# Nanobody variants against a bacterial cold-shock domain protein

A lone tryptophan marks the site on this target, a bacterial cold-shock domain (CSD) protein. It shares a stretch of β-sheet with several phenylalanines and a histidine, bordered by lysines and an arginine. All structures and changes in binding described here came from computation, and none was checked by experiment.

Target sequence: MVAGRVKWFSDVKGFGFIIVDGEPEDVFVHFRVIEMAGRKTLVNDQKVELEYERTEKGPFATKVIPLNKEE

Starting nanobody: QVQLQESGGGLVQAGGSLRLSCAASGNLSSSAYVGWYRQAPGKEREFVAGIFADITFYADSVKGRFTISRDNAKNTVYLQMNSLKPEDTAVYYCAAYDRKTGLDYWGQGTQVTVSS

Predicted starting complex, target first:
């Protein structure tokens, strides 16, 4: 797993992007891969841990764990 | 520059099938995310299905009944809807996000009505 920071996430559209140090492209995140209780969503600038893969179409997250304990 | 046009909606009896199409005019990247969303009267718009590259995502309420697919040659994304229920009645919208431009696009919506 690597550390990342949410660039933006749209609750309505159910996806967003994560910035990872050393990764030149923003990492696509769909809500289906967010591991949290309840409603699966993220907020801008939220810190996360993630696993992601590179495809010919860009990087996408395979697993995202929010790091905000006070939510 | 990209315009999305939904088609394939209509009236169908419960248990029936419909195929929705989302045709993109212009140069929508094959790496763009395309999603289907729906909104019933008095409810919030909800996610139905999405496709990114070859990776597909489904809402739990439609998994096993709906299939999203993409035809890059026709620049079109499809939503095959089988075993339709009255609860699937809604206006269905397609949306696309092109990571190369950072722009997102919405279609105008197509009505799907499932009668019991």
């Amino acid at each position: 797993m690597v550390a990342g920071r949410v660039k933006w996430f749209s609750d309505v559209k159910g996806f967003g992007f994560i910035i990872v140090d050393g990764e030149p492209e923003d990492v696509f995140v769909h809500f289906r891969v967010i591991e949290m209780a309840g409603r699966k969503t993220l907020v801008n600038d939220q810190k996360v841990e993630l696993e992601y893969e590179r495809t010919e179409k860009g990087p996408f997250a395979t697993k995202v764990i929010p790091l905000n304990k006070e939510e | 520059q990209v315009q999305l046009q939904e088609s394939g909606g209509g009236l169908v009896q419960a248990g029936g099938s419909l195929r929705l199409s989302c045709a993109a005019s212009g140069n929508l990247s094959s790496s763009a995310y395309v999603g289907w969303y729906r909104q019933a009267p008095g409810k919030e718009r909800e996610f139905v299905a999405g496709i990114f590259a070859d990776i597909t995502f489904y809402a739990d309420s439609v998994k096993g009944r709906f299939t999203i697919s993409r035809d890059n040659a026709k620049n079109t994304v499809y939503l095959q809807m089988n075993s339709l229920k009255p609860e699937d009645t809604a206006v269905y919208y397609c949306a696309a996000y092109d990571r190369k431009t950072g722009l997102d696009y919405w279609g105008q919506g197509t009505q799907v009505t499932v009668s019991s």

Numbering runs sequentially along each chain, without an antibody scheme. All mutations were in the nanobody. Each variant was built from and compared with the reference, the best design up to that point.

Variant 1. F52W with R99N was predicted to bind better and became the reference. In CDR2, Phe52 had touched target Phe28 and Phe60, and the larger tryptophan also reached Lys57, Gly58 and Pro59. In CDR3, Asn99 stayed against target Phe17 but lost the arginine's hydrogen bonds to the Asp26 and Lys57 backbone. The wider ring coverage plausibly outweighed that loss.

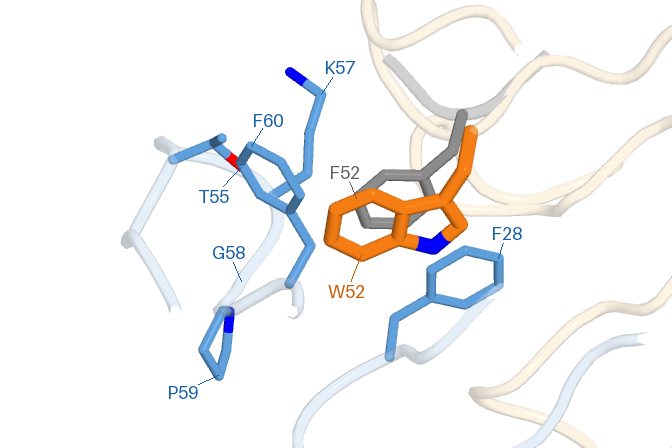
F52W, with the old side chain in gray, the new one in orange and target residues, including Phe28, Pro59 and Phe60, in blue. Only one of the repeated predictions is pictured each time, with dashes for its possible hydrogen bonds; some don't hold up in repeat predictions, and the text doesn't count them.

Variant 2. With F57Y and Y97F the modelled interaction got stronger, and both mutations were carried forward. CDR2 Tyr57 met target Phe28, His30 and Arg32, just as phenylalanine had. CDR3 Phe97 kept target Phe15 but traded Trp8 and Phe17 for Lys13, which framework Trp106 stopped touching. These contacts did not explain the gain.

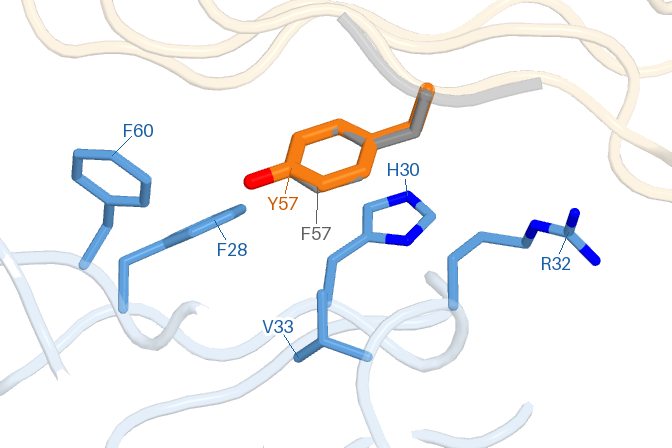
F57Y beside target Phe28, His30 and Arg32.

Variant 3. S30Y with Y57F gave a poorer predicted binder. CDR1 position 30 still touched target Lys57, Phe57 kept the tyrosine's partners, and nanobody Asp54 even gained a salt bridge to Lys57. The missing hydroxyl at 57 or the added bulk at 30 may have been responsible.

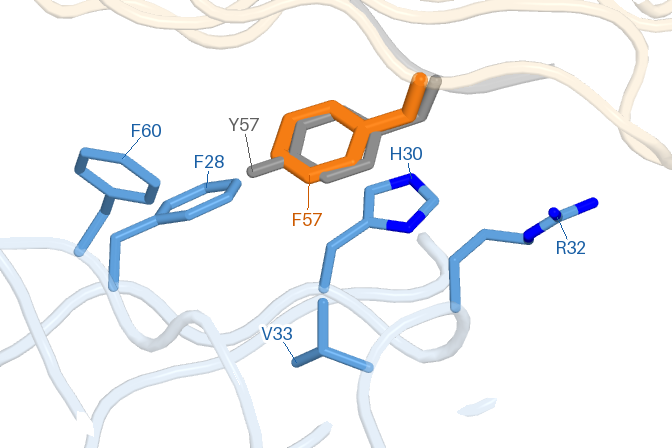
Y57F with target Phe28, His30 and Arg32.

Variant 4. Y33W and Y57H together were predicted to be severely damaging. CDR1 Tyr33 had lain against target Phe15, Phe28 and His30, hydrogen-bonding to the histidine, and Tyr57 had shared Phe28 and His30. The variant could not be placed reliably on the target, so any mismatch in ring size remained conjecture.

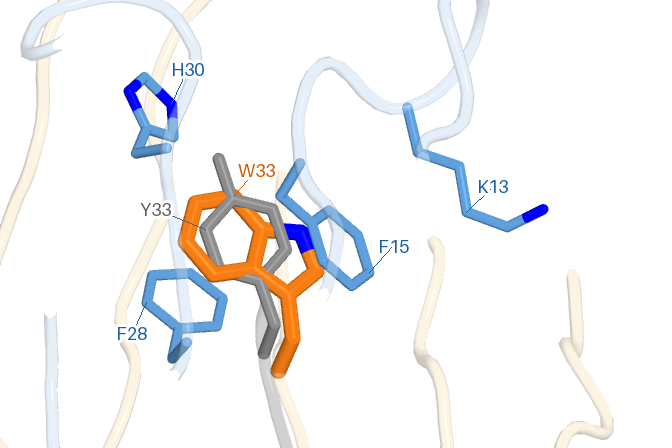
Y33W near target Phe15, Phe28 and His30.

Variant 5. The CDR2 pair I55V and Y58D was predicted to be tolerated, and the reference stayed. Valine, though shorter, still reached target Phe60. Position 58 hydrogen-bonded to target Arg32 through its backbone, which aspartate supplied as readily as tyrosine.

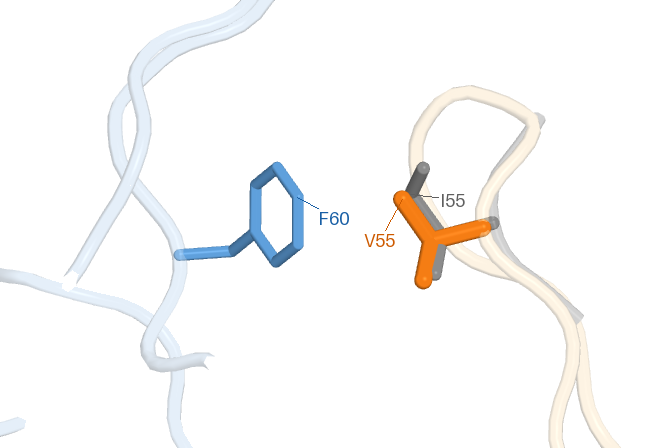
I55V beside target Phe60.

Variant 6. S30R with F97K left predicted binding about level and was not adopted. Arg30 lost the serine's contact with target Lys57. Lys97 touched target Trp8 and Phe15 instead of Lys13 and Phe15, while nanobody Asp104 and Trp106 settled against Lys13. The lysine's hydrocarbon stem may have partly stood in for a ring.

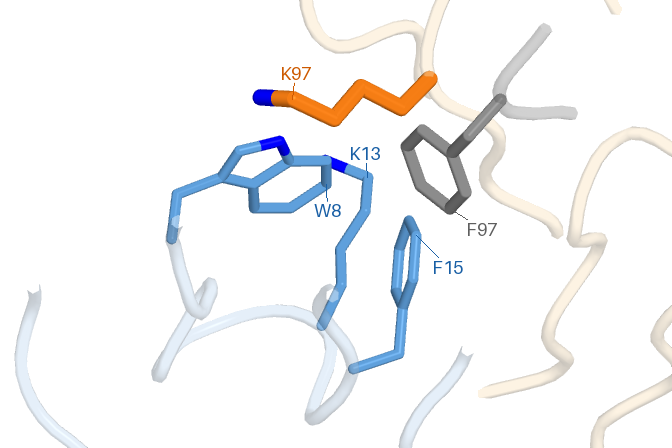
F97K with target Trp8, Lys13 and Phe15.

Variant 7. The modelled interaction hardly changed with Y58A and N99D, so neither was kept. Ala58 preserved the backbone hydrogen bond to target Arg32, again suggesting that this side chain mattered little. Asp99, nearly the same shape as asparagine, remained against target Phe17.

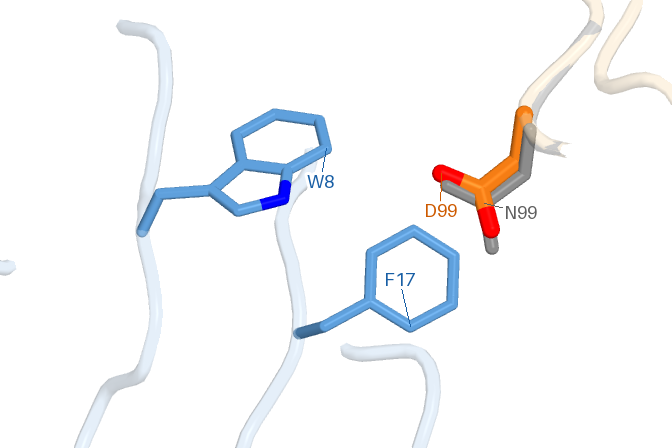
N99D near target Trp8 and Phe17.

Variant 8. S31D with Y57L was expected to be a much weaker binder. Leu57 held target His30 but lost Phe28 and Arg32, probably for want of a long, flat ring. CDR1 Asp31 touched target Lys57 as serine had, while nanobody Asp54 came close to the similarly charged target Glu56.

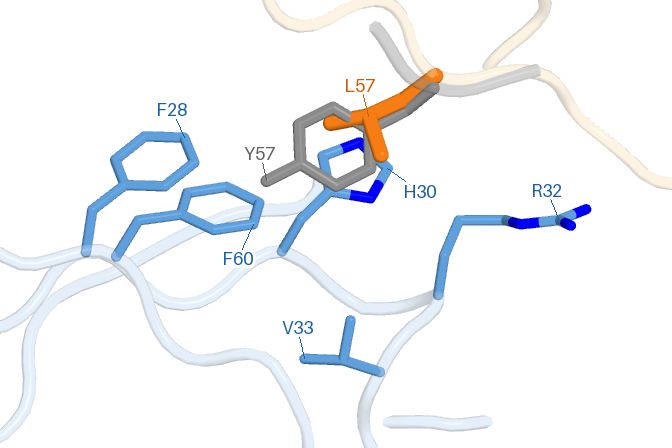
Y57L beside target Phe28, His30 and Arg32.

Variant 9. Combining S30R and Y57F was predicted to worsen binding. Arg30 touched target Lys57, bringing positive charges together, while Phe57 retained the tyrosine's contacts. S30R had been tolerated in variant 6, so this result and variant 3 pointed to the Tyr57 hydroxyl, although no hydrogen bond from it was seen.

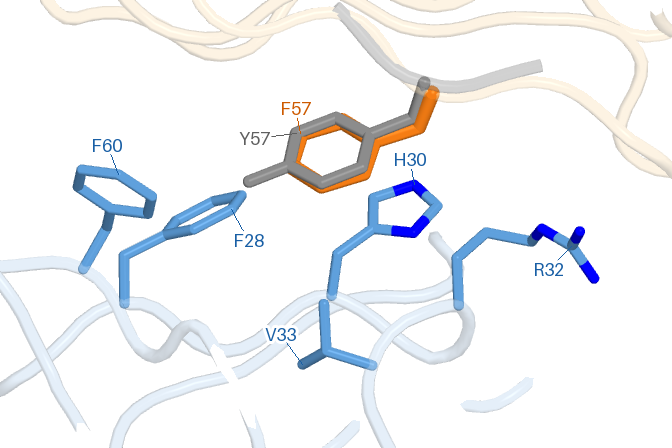
Y57F near target Phe28, His30 and Arg32.

Variant 10. W52F with Y57Q made a far poorer predicted binder. Trp52 and Tyr57 had both rested on target Phe28, and no dependable arrangement of the complex emerged without them. Shrinking one ring and replacing the other with a flexible amide presumably left too little aromatic surface.

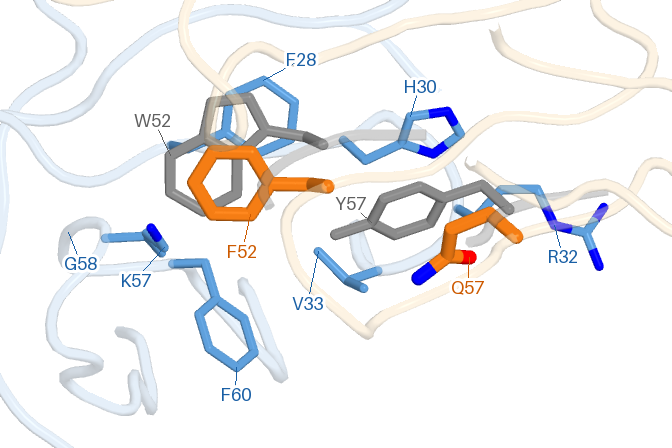
W52F and Y57Q with target Phe28, His30, Arg32 and Phe60.

Variant 11. The modelled interaction got much weaker with Y57L and F97D. Leu57 again reached only target His30. Asp97 stayed on target Phe15 and formed a salt bridge with Lys13, Asn99 gained hydrogen bonds to target Trp8 and Asp26, and Trp106 returned to Lys13. These additions apparently could not make up for the lost rings.

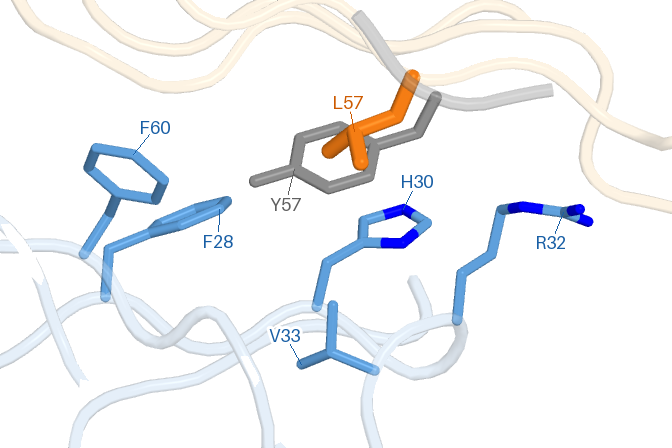
Y57L with target Phe28, His30 and Arg32.

Variant 12. Y33G with N99K was predicted to bind far worse. Glycine gave up the tyrosine's contacts with target Phe15, Phe28 and His30, and Lys99 left target Phe17 to graze Lys57. The nanobody shifted, with Trp52 losing target Gly58 and Phe60 as Asp54 gained a salt bridge to Lys57. Tyr33 had probably helped seat the whole interface.

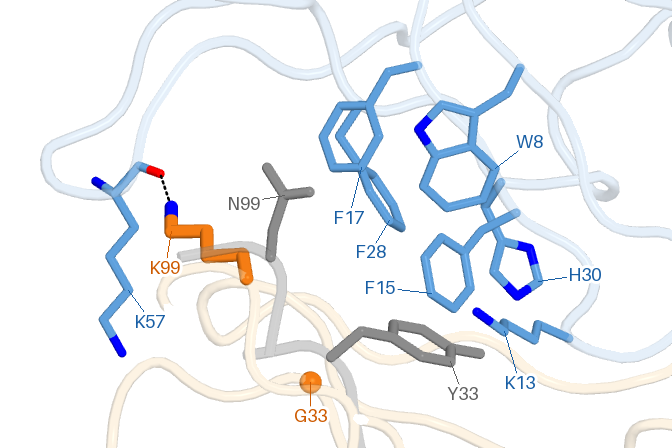
N99K and Y33G with target Phe15, Phe17, Phe28 and His30.

Variant 13. A53F and F97L yielded a weaker predicted binder. CDR2 Phe53 touched target Lys57, as alanine had, and found no new partner for its bulk. Leu97 exchanged target Lys13 for Trp8 and kept Phe15, while Trp106 regained Lys13. Similar contacts had been tolerated with Lys97, casting some suspicion on Phe53.

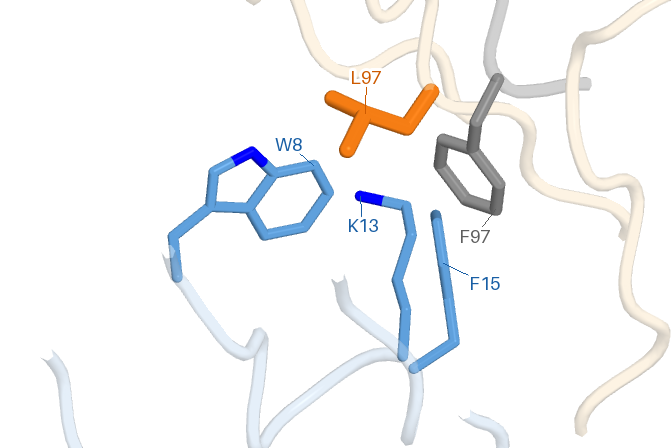
F97L near target Trp8, Lys13 and Phe15.

Variant 14. W52I with Y57L was expected to be a far weaker binder. The original rings had spanned target Phe28, His30, Arg32 and Phe60, whereas the variant's placement was too uncertain to assign contacts. Branched aliphatic side chains cannot stack, and hydrophobicity alone seemed insufficient here.

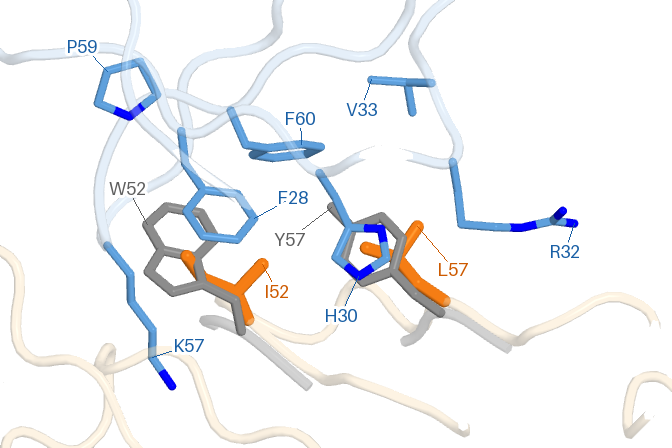
W52I and Y57L with target Phe28, His30, Pro59 and Phe60.

Variant 15. F97Y with L103G was predicted to be advantageous and became the reference. The restored Tyr97 lay against target Trp8, Phe15 and Phe17 instead of Lys13 and Phe15. Lys13 now touched nanobody Ala95 and hydrogen-bonded to the backbones of Ala96 and Tyr105. Neither residue at 103 made lasting target contact, but glycine may have let CDR3 adjust around the lysine.

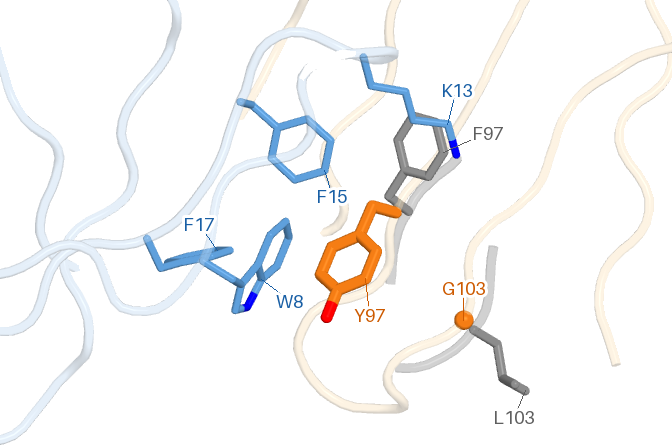
F97Y and L103G with target Trp8, Lys13, Phe15 and Phe17.

Variant 16. A59Q with N99L weakened the modelled interaction. CDR2 Ala59 had only brushed target Arg32, and glutamine made no persistent contact. Leu99 touched target Phe17 as asparagine had, with no evident benefit from its hydrophobicity. The contacts left the decline unexplained.

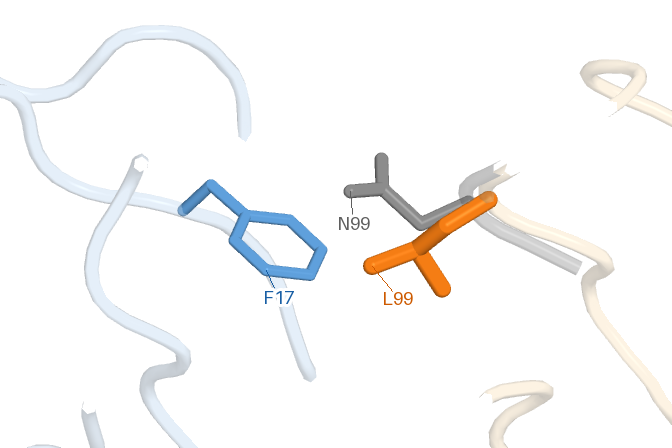
N99L beside target Phe17.

Variant 17. Y57E plus A96P was predicted to be highly damaging, and no trustworthy complex was obtained. Glutamate removed the ring that had met target Phe28, His30 and Arg32. Proline, lacking an amide hydrogen and constraining the chain, may have disrupted Ala96's backbone hydrogen bond to target Lys13.

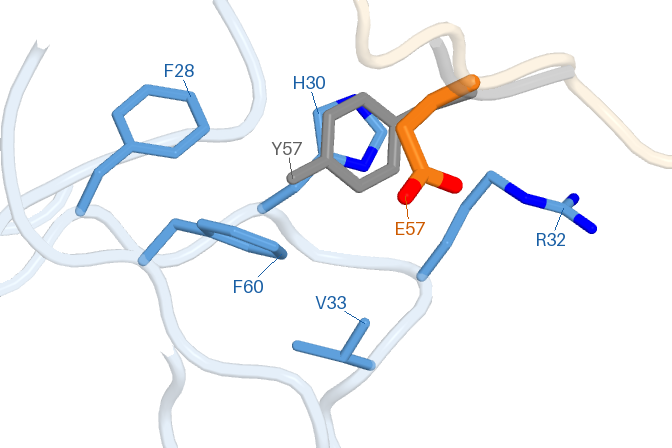
Y57E near target Phe28, His30 and Arg32.

Variant 18. Predicted binding was far worse with Y57R and Y105L. Arg57 kept target His30 and Arg32 but lost Phe28, and placed a positive charge beside another. CDR3 Leu105 preserved the backbone hydrogen bond to target Lys13, making position 57 the likelier cause.

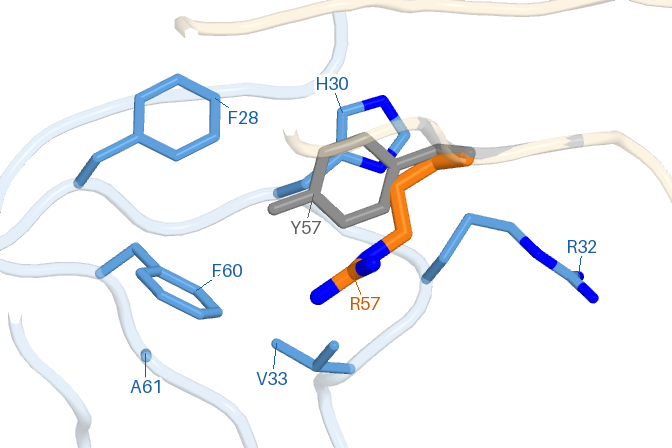
Y57R with target Phe28, His30 and Arg32.

Variant 19. W52F with N99Y was a poorer predicted binder. Phe52 retained target Phe28 and Phe60 but no longer reached Gly58 and Pro59. Tyr99 stayed on target Phe17 and hydrogen-bonded to the Lys57 backbone, while nanobody Ser30 lost its hydrogen bond to that lysine. As in variant 1, tryptophan's reach appeared to matter more than extra hydrogen bonding from position 99.

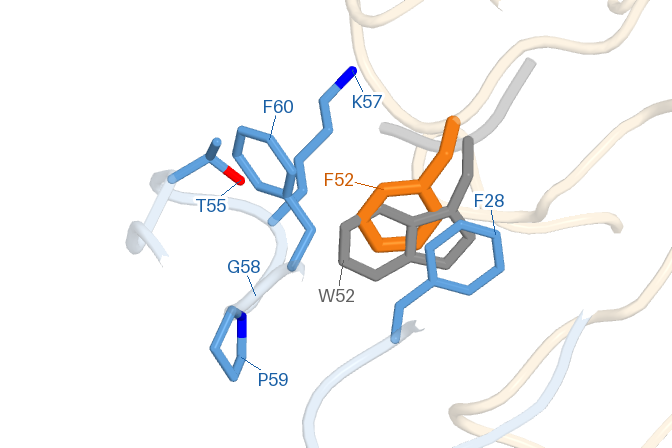
W52F near target Phe28, Gly58, Pro59 and Phe60.

The best design overall was variant 15, which differed from the start by F52W, F57Y, R99N and L103G. It was predicted to bind far better than the starting nanobody, with moderate confidence in the modelled interface.

Final nanobody: QVQLQESGGGLVQAGGSLRLSCAASGNLSSSAYVGWYRQAPGKEREFVAGIWADITYYADSVKGRFTISRDNAKNTVYLQMNSLKPEDTAVYYCAAYDNKTGGDYWGQGTQVTVSS

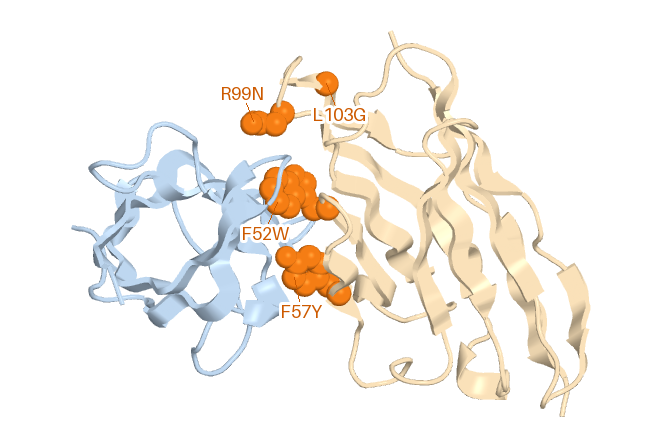
The final complex, with the target in pale blue, the nanobody in pale orange and side chains that differ from the start as orange spheres.

Mutations were always made in pairs, so preferences at single positions were inferred. The predictions favored aromatic side chains across the target's aromatic face: nanobody Tyr33 on Phe15, Phe28 and His30, Trp52 from Phe28 to Phe60, and Tyr57 on Phe28, His30 and Arg32. Tyr97 covered target Trp8, Phe15 and Phe17, though this position was more forgiving. Small polar residues suited position 99, valine sufficed at 55, and 58 seemed to need only its backbone.

At the basic rim, the favored design paired nanobody Asp60 with target Arg32 and Asp104 with target Lys13, which also bonded to the backbone of a CDR3 carrying Gly103. The predictions argued against replacing Tyr33, shrinking Trp52 and, most consistently, changing Tyr57: variants with phenylalanine there fared worse, and those with histidine, aliphatic, amide or charged side chains far worse. New salt bridges did not rescue any variant that lost these tyrosines.